Designing a minibinder against a Burkholderiales tetracyclin repressor-like protein

The target was a tetracyclin repressor-like C-terminal domain-containing protein from Burkholderiales.

Target sequence: MNRKRSEKSEQTLAAIVAAGFLIARQQGLQNVSLTSVAKELNISKGGVALRVGSIDALKNMVLDEYEAFFRRTVFEPAMTAEPGLPRLDKMMHLWITGGADMHVLIGSMYGHCTFEVDPVHLPLRARLVKGFVLWQSALERTIRQAVALKHLRPDTDPEQLVFEIFGLMMSFMYAQRLSKSEHSLERAEAAYTRLLWPYRSVVA

Starting binder sequence: MIERVRRQIRAVEAIIAKLFKKQDPILIKRWRLFTGGLATEEIEEELDEEDAAVQAELDEAFEELDELEEELEELERRAR

Backbone model:
Amino acid sequence: MNRKRSEKSEQTLAAIVAAGFLIARQQGLQNVSLTSVAKELNISKGGVALRVGSIDALKNMVLDEYEAFFRRTVFEPAMTAEPGLPRLDKMMHLWITGGADMHVLIGSMYGHCTFEVDPVHLPLRARLVKGFVLWQSALERTIRQAVALKHLRPDTDPEQLVFEIFGLMMSFMYAQRLSKSEHSLERAEAAYTRLLWPYRSVVA
Amino acid sequence: MIERVRRQIRAVEAIIAKLFKKQDPILIKRWRLFTGGLATEEIEEELDEEDAAVQAELDEAFEELDELEEELEELERRAR
């Protein structure tokens, strides 16, 4: 019946998106393809194509899942902390630890934006850039609050500190690929603490 | 006298912290609209206007804080 076929088709689409999201988390966004999803689910490439329409549509659905996850697990929980340095610390803690298997995906998104421009994928790149800018703006705002509340030195340059934080996160993401050590998380948090040291107010 | 000014400084600092938190719903809404694919230029402009209004209150509070800190420095200088 039409209702049963609709439910089966919706369940198959959901499985396809979940498989794409899993592949993206494990191997990066660049490894999400109609073929890789079909292999993961043991179904035909044509069956995948029929349900998503295109690889670009599938990648956008994967990004929908990522963006919702990041908002729920990193951004919104961090906003419960007090403005300024307490919030920045929570943003960084949640970013480093929240969804540890997301760092491969995040690193691949960054690489996709910076190293290759493919005219077919220009809309995807623009979407990724908007997401990074939104997060960068949230970090910069929080740093400005920390300066205004005297948690950080008055001569702190928020854009410079965000640049350094992104460098730390890129280093962490590459270390995750080279090592599965529990020390990688400890090293990233220690690196953040050390990075902040010269910026902290000495008024205390 | 110094202690009164210090209390006033802490009160203004508390107001500043509350104003920063007043900005939070605006930023949360911006994130929800972006991740939901519902952001429009008109909505972004409305959010920018709301944020600017809170920033104007913050600017006034910072001006008051600067005046109090100058007063405290003068009182501390005279107490030596």
């Amino acid at each position: 019946m039409n209702r049963k076929r609709s439910e089966k088709s919706e369940q198959t689409l959901a499985a396809i998106v979940a498989a794409g999201f899993l592949i993206a988390r494990q191997q990066g966004l660049q490894n999400v393809s109609l073929t890789s999803v079909a292999k993961e689910l043991n179904i035909s490439k044509g069956g995948v194509a029929l349900r998503v329409g295109s690889i670009d549509a599938l990648k956008n659905m994967v990004l929908d899942e990522y963006e919702a996850f990041f908002r729920r697990t990193v951004f919104e929980p961090a906003m419960t902390a007090e403005p300024g340095l307490p919030r920045l610390d929570k943003m960084m803690h949640l970013w480093i630890t929240g969804g540890a298997d997301m760092h491969v995906l995040i690193g691949s998104m960054y690489g996709h934006c910076t190293f290759e421009v493919d005219p077919v994928h220009l809309p995807l790149r623009a979407r990724l850039v908007k997401g990074f800018v939104l997060w960068q703006s949230a970090l910069e705002r929080t740093i400005r609050q920390a300066v205004a509340l005297k948690h950080l030195r008055p001569d702190t340059d928020p854009e410079q500190l965000v640049f350094e934080i992104f460098g730390l996160m890129m280093s962490f993401m590459y270390a995750q690929r080279l090592s599965k050590s529990e020390h990688s998380l400890e090293r990233a948090e220690a690196a953040y603490t050390r990075l902040l040291w010269p910026y902290r107010s000495v008024v205390a | 006298m110094i202690e009164r000014v210090r209390r006033q400084i802490r009160a203004v600092e508390a107001i500043i912290a509350k104003l920063f938190k007043k900005q939070d719903p605006i930023l949360i809404k911006r994130w929800r609209l972006f991740t939901g694919g519902l952001a429009t230029e008109e909505i972004e402009e409305e959010l920018d206007e709301e944020d600017a209004a809170v920033q104007a209150e913050l600017d006034e509070a910072f001006e008051e804080l600067d005046e109090l800190e100058e007063e405290l420095e003068e009182l501390e200088r005279r107490a030596r």

All structures and effects on binding described here were computed, and none was tested by experiment.

The first variant changed the binder's glutamine 23 to methionine and aspartate 24 to valine; predicted binding was greatly diminished. In the starting design, Gln23 had hydrogen bonded to target Arg141, while Asp24 lay against target Met79 and formed a salt bridge with target Arg87. Neither hydrophobic replacement could make those polar interactions, which may explain why no reliable complex emerged. The starting design remained the incumbent, the best design so far.

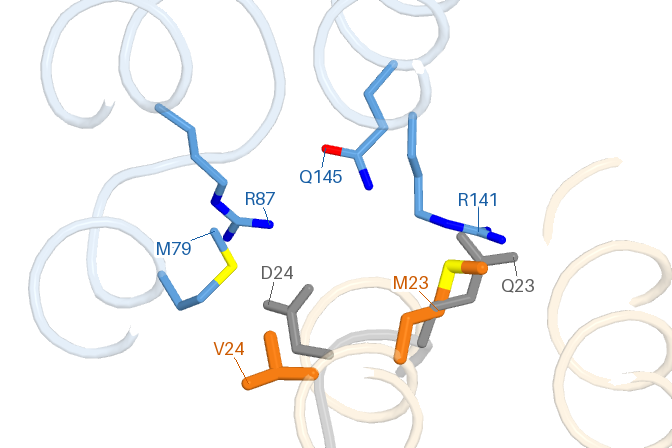
Glutamine 23 to methionine and aspartate 24 to valine near target Met79, Arg87, Arg141 and Gln145, with old side chains gray, new ones orange and target residues blue. Each close-up shows one of several predicted models, with close polar atoms joined by dashes; the description keeps to bonds found in a majority of the models.

With glycine 36 changed to serine and glutamate 44 to aspartate, the binder was predicted to associate more readily than the incumbent. Position 36 in the first helix made no lasting target contact before or after. In the second helix, Glu44 had made none either, whereas Asp44 just reached target Lys130. An acid suits a neighboring lysine, but so faint a contact hardly explained the gain. Both edits were carried forward.

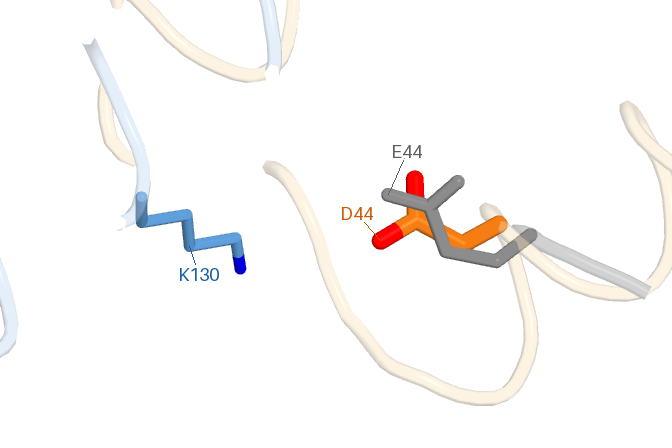
Glutamate 44 to aspartate beside target Lys130.

Phenylalanine 20 to asparagine and threonine 35 to serine gave a looser predicted binder than the incumbent. Phe20 had covered target Pro83, Gln145, Ala148 and Leu149, of which the small, polar asparagine reached only Pro83. Ser35 kept the hydrogen bond to target Arg71 and the contact with Glu67, but no longer packed against the arginine. Although contacts shifted elsewhere too, reduced packing was a plausible cause, and both edits were dropped.

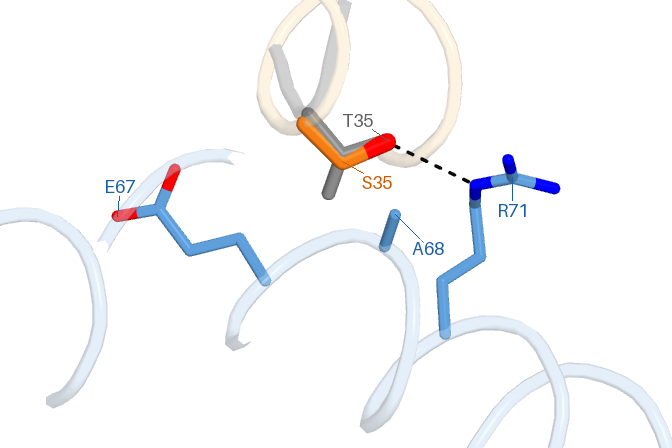
Threonine 35 to serine near target Glu67, Ala68 and Arg71.

For glutamate 13 to proline with aspartate 24 to alanine, computed affinity was far lower than the incumbent's. Position 13 lost its salt bridge to target Lys150, and Ala24 only grazed target Arg87, giving up both the charge pairing and the contact with Met79. Proline also lacks the backbone hydrogen bond donor that a helix needs. Either edit could have done the damage, and neither was kept.

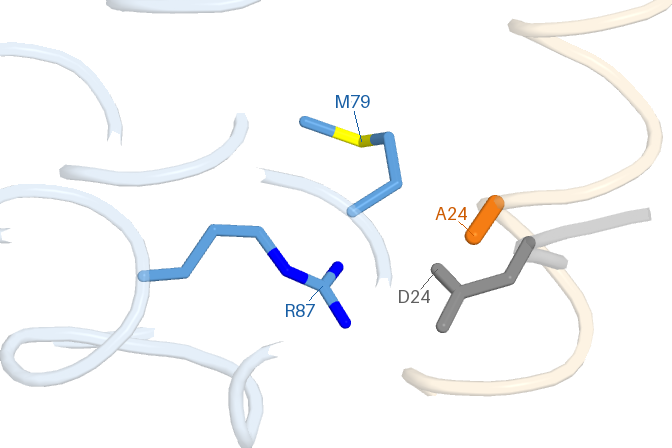
Aspartate 24 to alanine near target Met79 and Arg87.

A variant with isoleucine 16 changed to phenylalanine and tryptophan 31 to leucine came out far behind the incumbent in the predictions. Ile16 had only brushed target Leu149, but Trp31 had nestled among target Phe70, Arg71, Phe75, Leu134 and Trp135. The variant had no dependable bound structure. Leucine was probably too small for this largely aromatic site, though crowding by Phe16 could not be excluded. The incumbent stood.

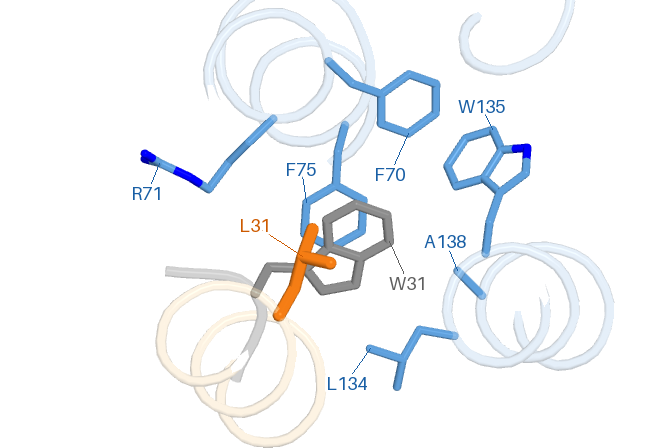
Tryptophan 31 to leucine among target Phe70, Arg71, Phe75, Leu134, Trp135 and Ala138.

Under phenylalanine 20 to tryptophan and arginine 32 to valine, modeled binding was essentially unaffected. Trp20 covered the same target patch as phenylalanine, suggesting room for either aromatic ring. Val32 still touched target Arg71, but lost both the salt bridge to target Glu76 and the unfavorable closeness of its predecessor's positive charge to Arg71. Those effects may have offset each other. The edits were not adopted.

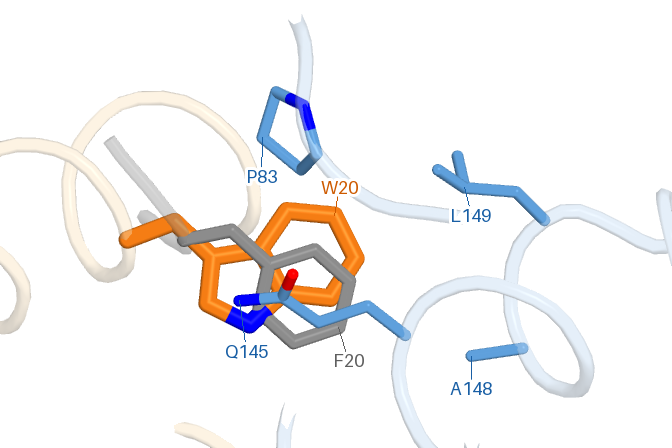
Phenylalanine 20 to tryptophan against target Pro83, Gln145, Ala148 and Leu149.

Changing glutamine 23 to aspartate and phenylalanine 34 to histidine diminished predicted binding. Asp23 turned a marginal contact with target Arg141 into a salt bridge. His34 hydrogen bonded to target Glu67 and stayed against Lys130 and Leu134, but lost the phenylalanine's contact with Gly131. A glycine leaves an exposed stretch of helix on which a nonpolar ring can lie, and the new polar interactions may not have repaid that loss. Both edits were discarded.

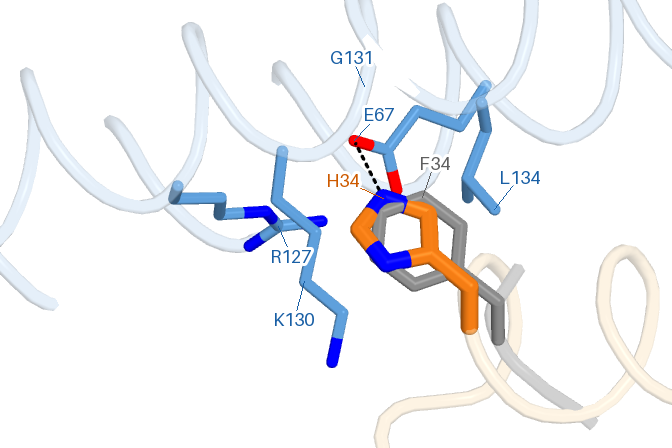
Phenylalanine 34 to histidine near target Glu67, Arg127, Lys130, Gly131 and Leu134.

The variant combining leucine 27 to glutamate with phenylalanine 62 to leucine was expected to associate more readily than the incumbent. Leu27 had rested on target Phe75 and Met79. Glutamate kept the Phe75 contact and added a salt bridge to target Arg141, fitting a spot where nonpolar surface meets positive charge. In the second helix, Leu62 retained only a trace of the phenylalanine's contact with target Ala148. The salt bridge was a possible source of the gain, but it was not tested alone. This variant became the incumbent.

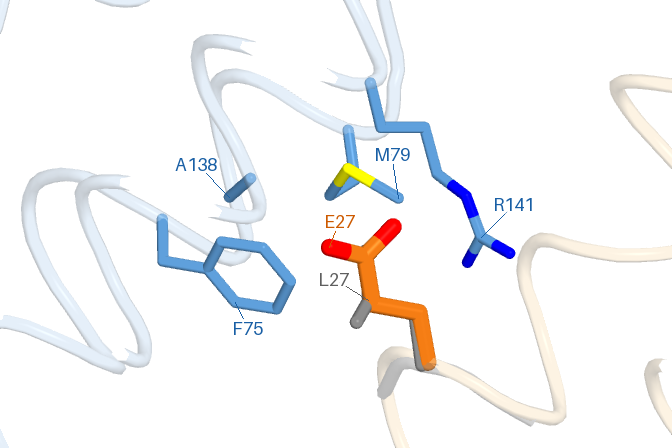
Leucine 27 to glutamate near target Phe75, Met79, Ala138 and Arg141.

Phenylalanine 20 to asparagine, paired with aspartate 24 to leucine, produced a much looser predicted binder. No trustworthy bound arrangement was found. The edits removed the ring from the target's patch around Pro83 and Leu149 and the acid from beside its Arg87. Asn20 had been less costly in its earlier pairing, which cast suspicion on Leu24. The incumbent was retained.

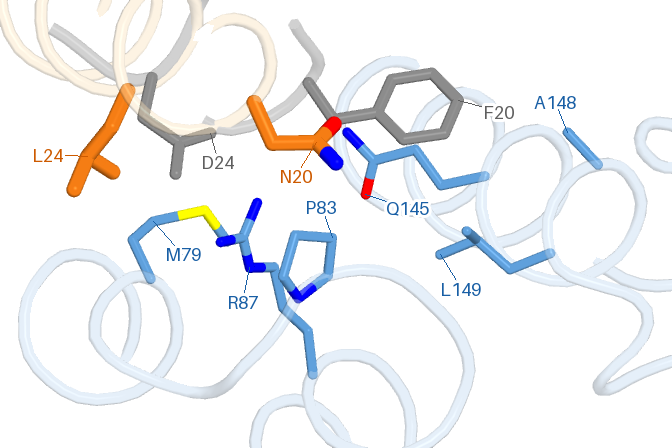
Phenylalanine 20 to asparagine and aspartate 24 to leucine near target Met79, Pro83, Arg87 and Leu149.

With aspartate 24 changed to histidine and isoleucine 28 to leucine, estimated affinity was much lower than the incumbent's. His24 held neither of the aspartate's target partners, Met79 and Arg87, and Leu28 moved from Met79 to target Phe75 and Glu76. A bulkier, mostly neutral ring seemed a poor substitute for a short acid facing an arginine. Neither edit was carried forward.

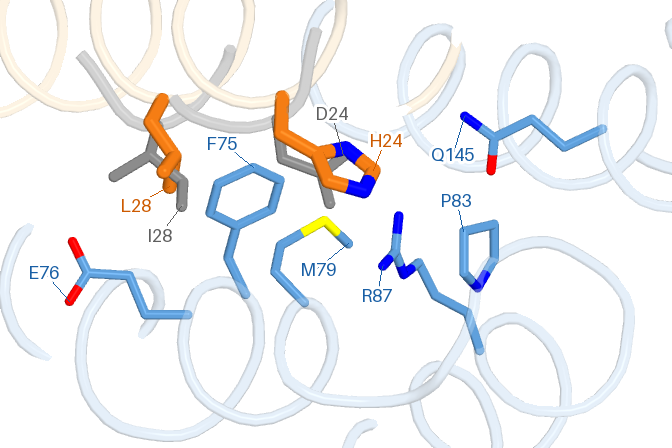
Aspartate 24 to histidine and isoleucine 28 to leucine near target Phe75, Glu76, Met79 and Arg87.

Aspartate 24 to asparagine with glutamate 69 to lysine placed behind the incumbent in the predictions. Asn24 stayed against target Met79 and hydrogen bonded to its backbone and to Arg87, preserving the aspartate's shape without its charge. Lys69 lost the salt bridge to target Lys150, although binder Asp66 took up that partner. The setback was milder than with the other replacements at position 24, perhaps because a polar link to Arg87 survived. The edits were dropped.

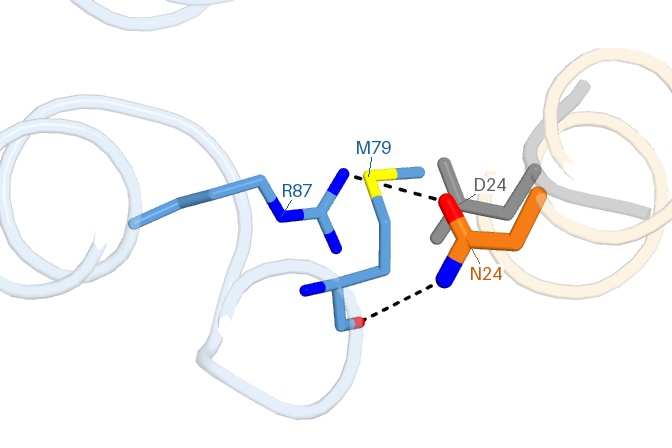
Aspartate 24 to asparagine beside target Met79 and Arg87.

Under arginine 32 to histidine and threonine 35 to glutamate, modeled binding was worse. His32 still touched target Arg71 and exchanged the salt bridge to Glu76 for a hydrogen bond. Glu35 formed a salt bridge with Arg71 in place of threonine's hydrogen bond and also reached target Ala68. The contacts did not clearly explain the decline, though the new acid lay against target Glu67, where repulsion was possible. The incumbent stayed.

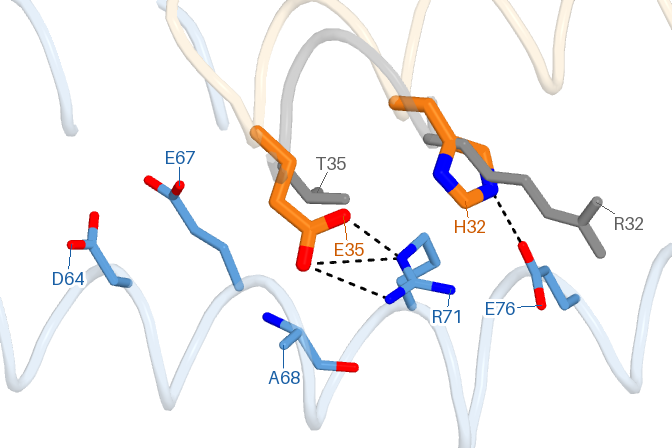
Arginine 32 to histidine and threonine 35 to glutamate near target Glu67, Ala68, Arg71 and Glu76.

The next variant changed aspartate 24 to asparagine and isoleucine 28 to valine; predicted binding was diminished. Val28 preserved the contact with target Met79, while Asn24 again offered target Arg87 a hydrogen bond instead of a salt bridge. A similar decline with a different partner edit strengthened the inference that the charge at position 24 mattered. Both edits were set aside.

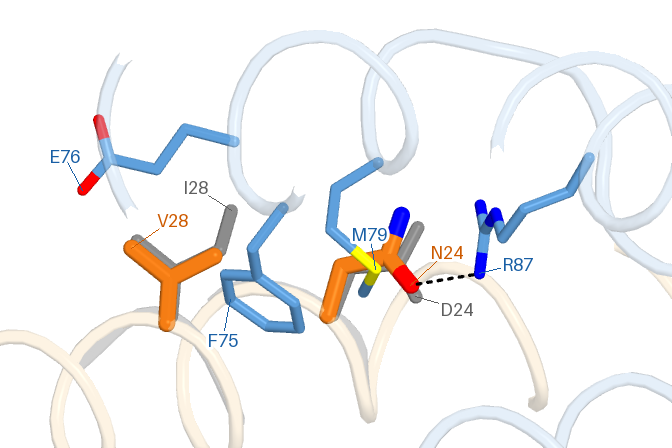
Aspartate 24 to asparagine and isoleucine 28 to valine near target Phe75, Glu76, Met79 and Arg87.

With glutamate 13 and alanine 17 both changed to isoleucine, the binder was predicted to associate more readily than the incumbent. Ile13 gave up the salt bridge to target Lys150 and only skimmed Leu149. Ile17 packed against target Pro83 and Leu149, which alanine had scarcely reached, and binder Phe34 gained contact with target Arg127. Fuller coverage of the nonpolar patch beside binder Phe20 probably helped, although the edits were not separated. Both entered the new incumbent.

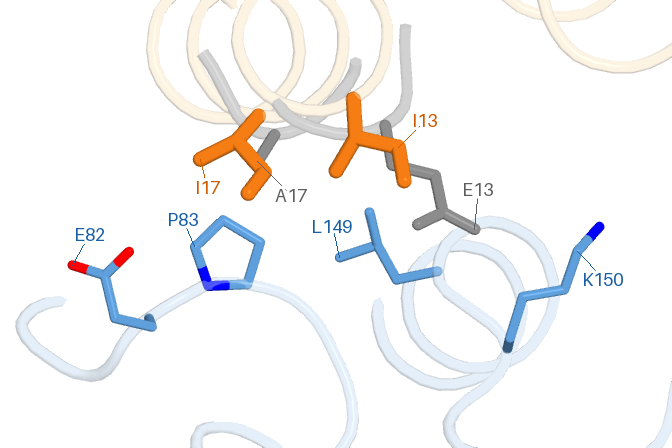
Glutamate 13 to isoleucine and alanine 17 to isoleucine near target Glu82, Pro83, Leu149 and Lys150.

Lysine 21 to arginine and glutamate 27 to glycine yielded about as tight a predicted binder as the incumbent. Arg21 kept the salt bridge to target Glu82 but left Pro83. Gly27 lost the salt bridge to target Arg141 and most contact with Phe75. Unless Arg21 compensated, the Glu27 bridge mattered less than its arrival had suggested. The incumbent was unchanged.

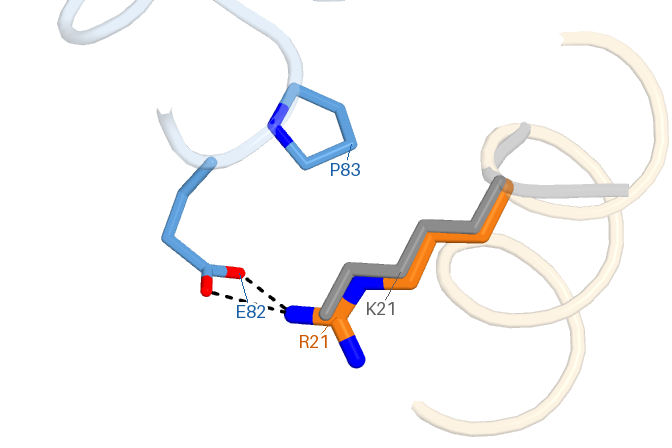
Lysine 21 to arginine beside target Glu82 and Pro83.

For arginine 30 to lysine with leucine 62 to glutamine, computed affinity was about the same as the incumbent's. Lys30 lay against target Leu134 as arginine had, presumably because both offer a long hydrocarbon stem. Gln62, like leucine, hardly met target Ala148, so its polarity seemed to matter little. Neither edit was kept.

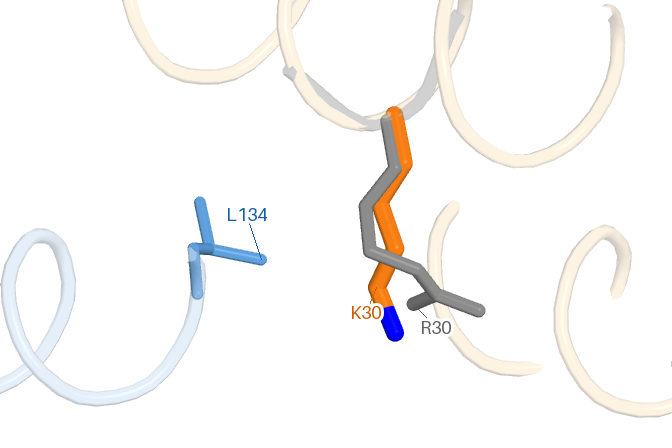
Arginine 30 to lysine against target Leu134.

Aspartate 51 to leucine with leucine 62 to phenylalanine came out roughly level with the incumbent in the predictions. Leu51 lost the second helix's salt bridge to target Arg141, while the restored Phe62 packed against target Ala148 again. Either the effects canceled or both contacts were minor. The edits were not adopted.

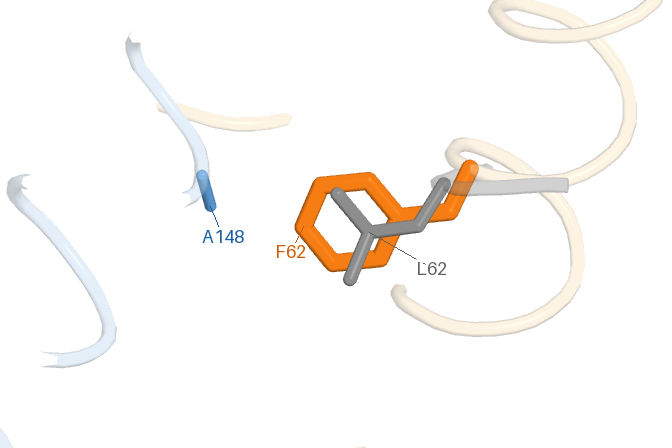
Leucine 62 to phenylalanine beside target Ala148.

Under arginine 32 to methionine and glutamate 69 to leucine, modeled binding was essentially unaffected. Met32 kept the contact with target Arg71 while shedding both the like-charge pairing and the salt bridge to Glu76, much as valine had. Leu69 rested against target Lys150 instead of pairing with its charge. Neither salt bridge appeared essential, and the incumbent remained.

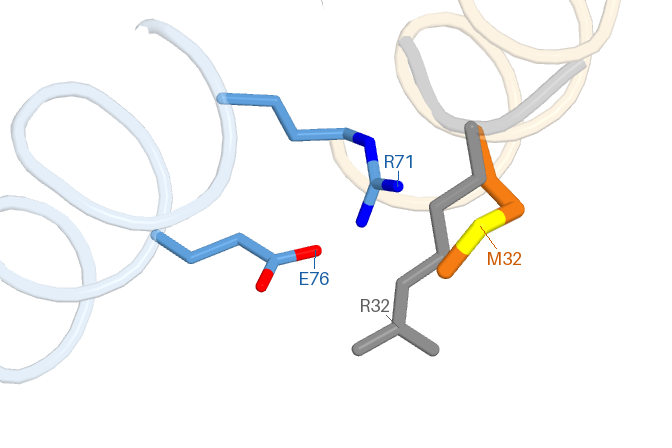
Arginine 32 to methionine near target Arg71 and Glu76.

The best design overall was the variant that introduced Ile13 and Ile17, which also inherited Glu27, Ser36, Asp44 and Leu62. It was predicted to bind far better than the starting design, with a confidently modeled interface in which binder Asp44 formed a salt bridge to target Lys130.

Final binder sequence: MIERVRRQIRAVIAIIIKLFKKQDPIEIKRWRLFTSGLATEEIDEELDEEDAAVQAELDEALEELDELEEELEELERRAR

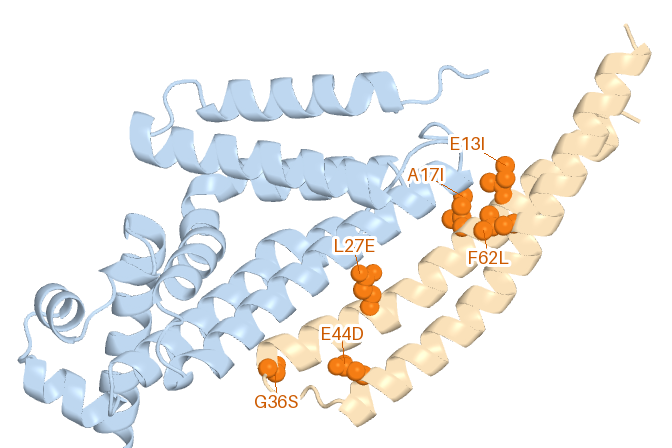
The whole final complex, with the target pale blue, the binder pale orange and side chains that differ from the start shown as orange spheres.

Taken together, the predictions favored an interface carried by the binder's first helix, though paired edits made each assignment an inference. They favored tryptophan at position 31 in the target's site around Phe70, Phe75 and Trp135, and an aromatic ring at 20 with isoleucine at 17 over target Pro83 and Leu149. Phenylalanine was preferred at 34, over target Gly131 and Leu134, and threonine at 35, beside target Arg71. The most consistent preference was for aspartate at 24, facing target Arg87, since every variant that replaced it fared worse.

Binder positions 30, 32 and 62 appeared tolerant, and the salt bridges from 13, 27, 51 and 69 seemed dispensable. The predictions argued against removing the charge at 24, shrinking the aromatic side chains, placing proline in the first helix, or assuming that an added salt bridge would improve binding.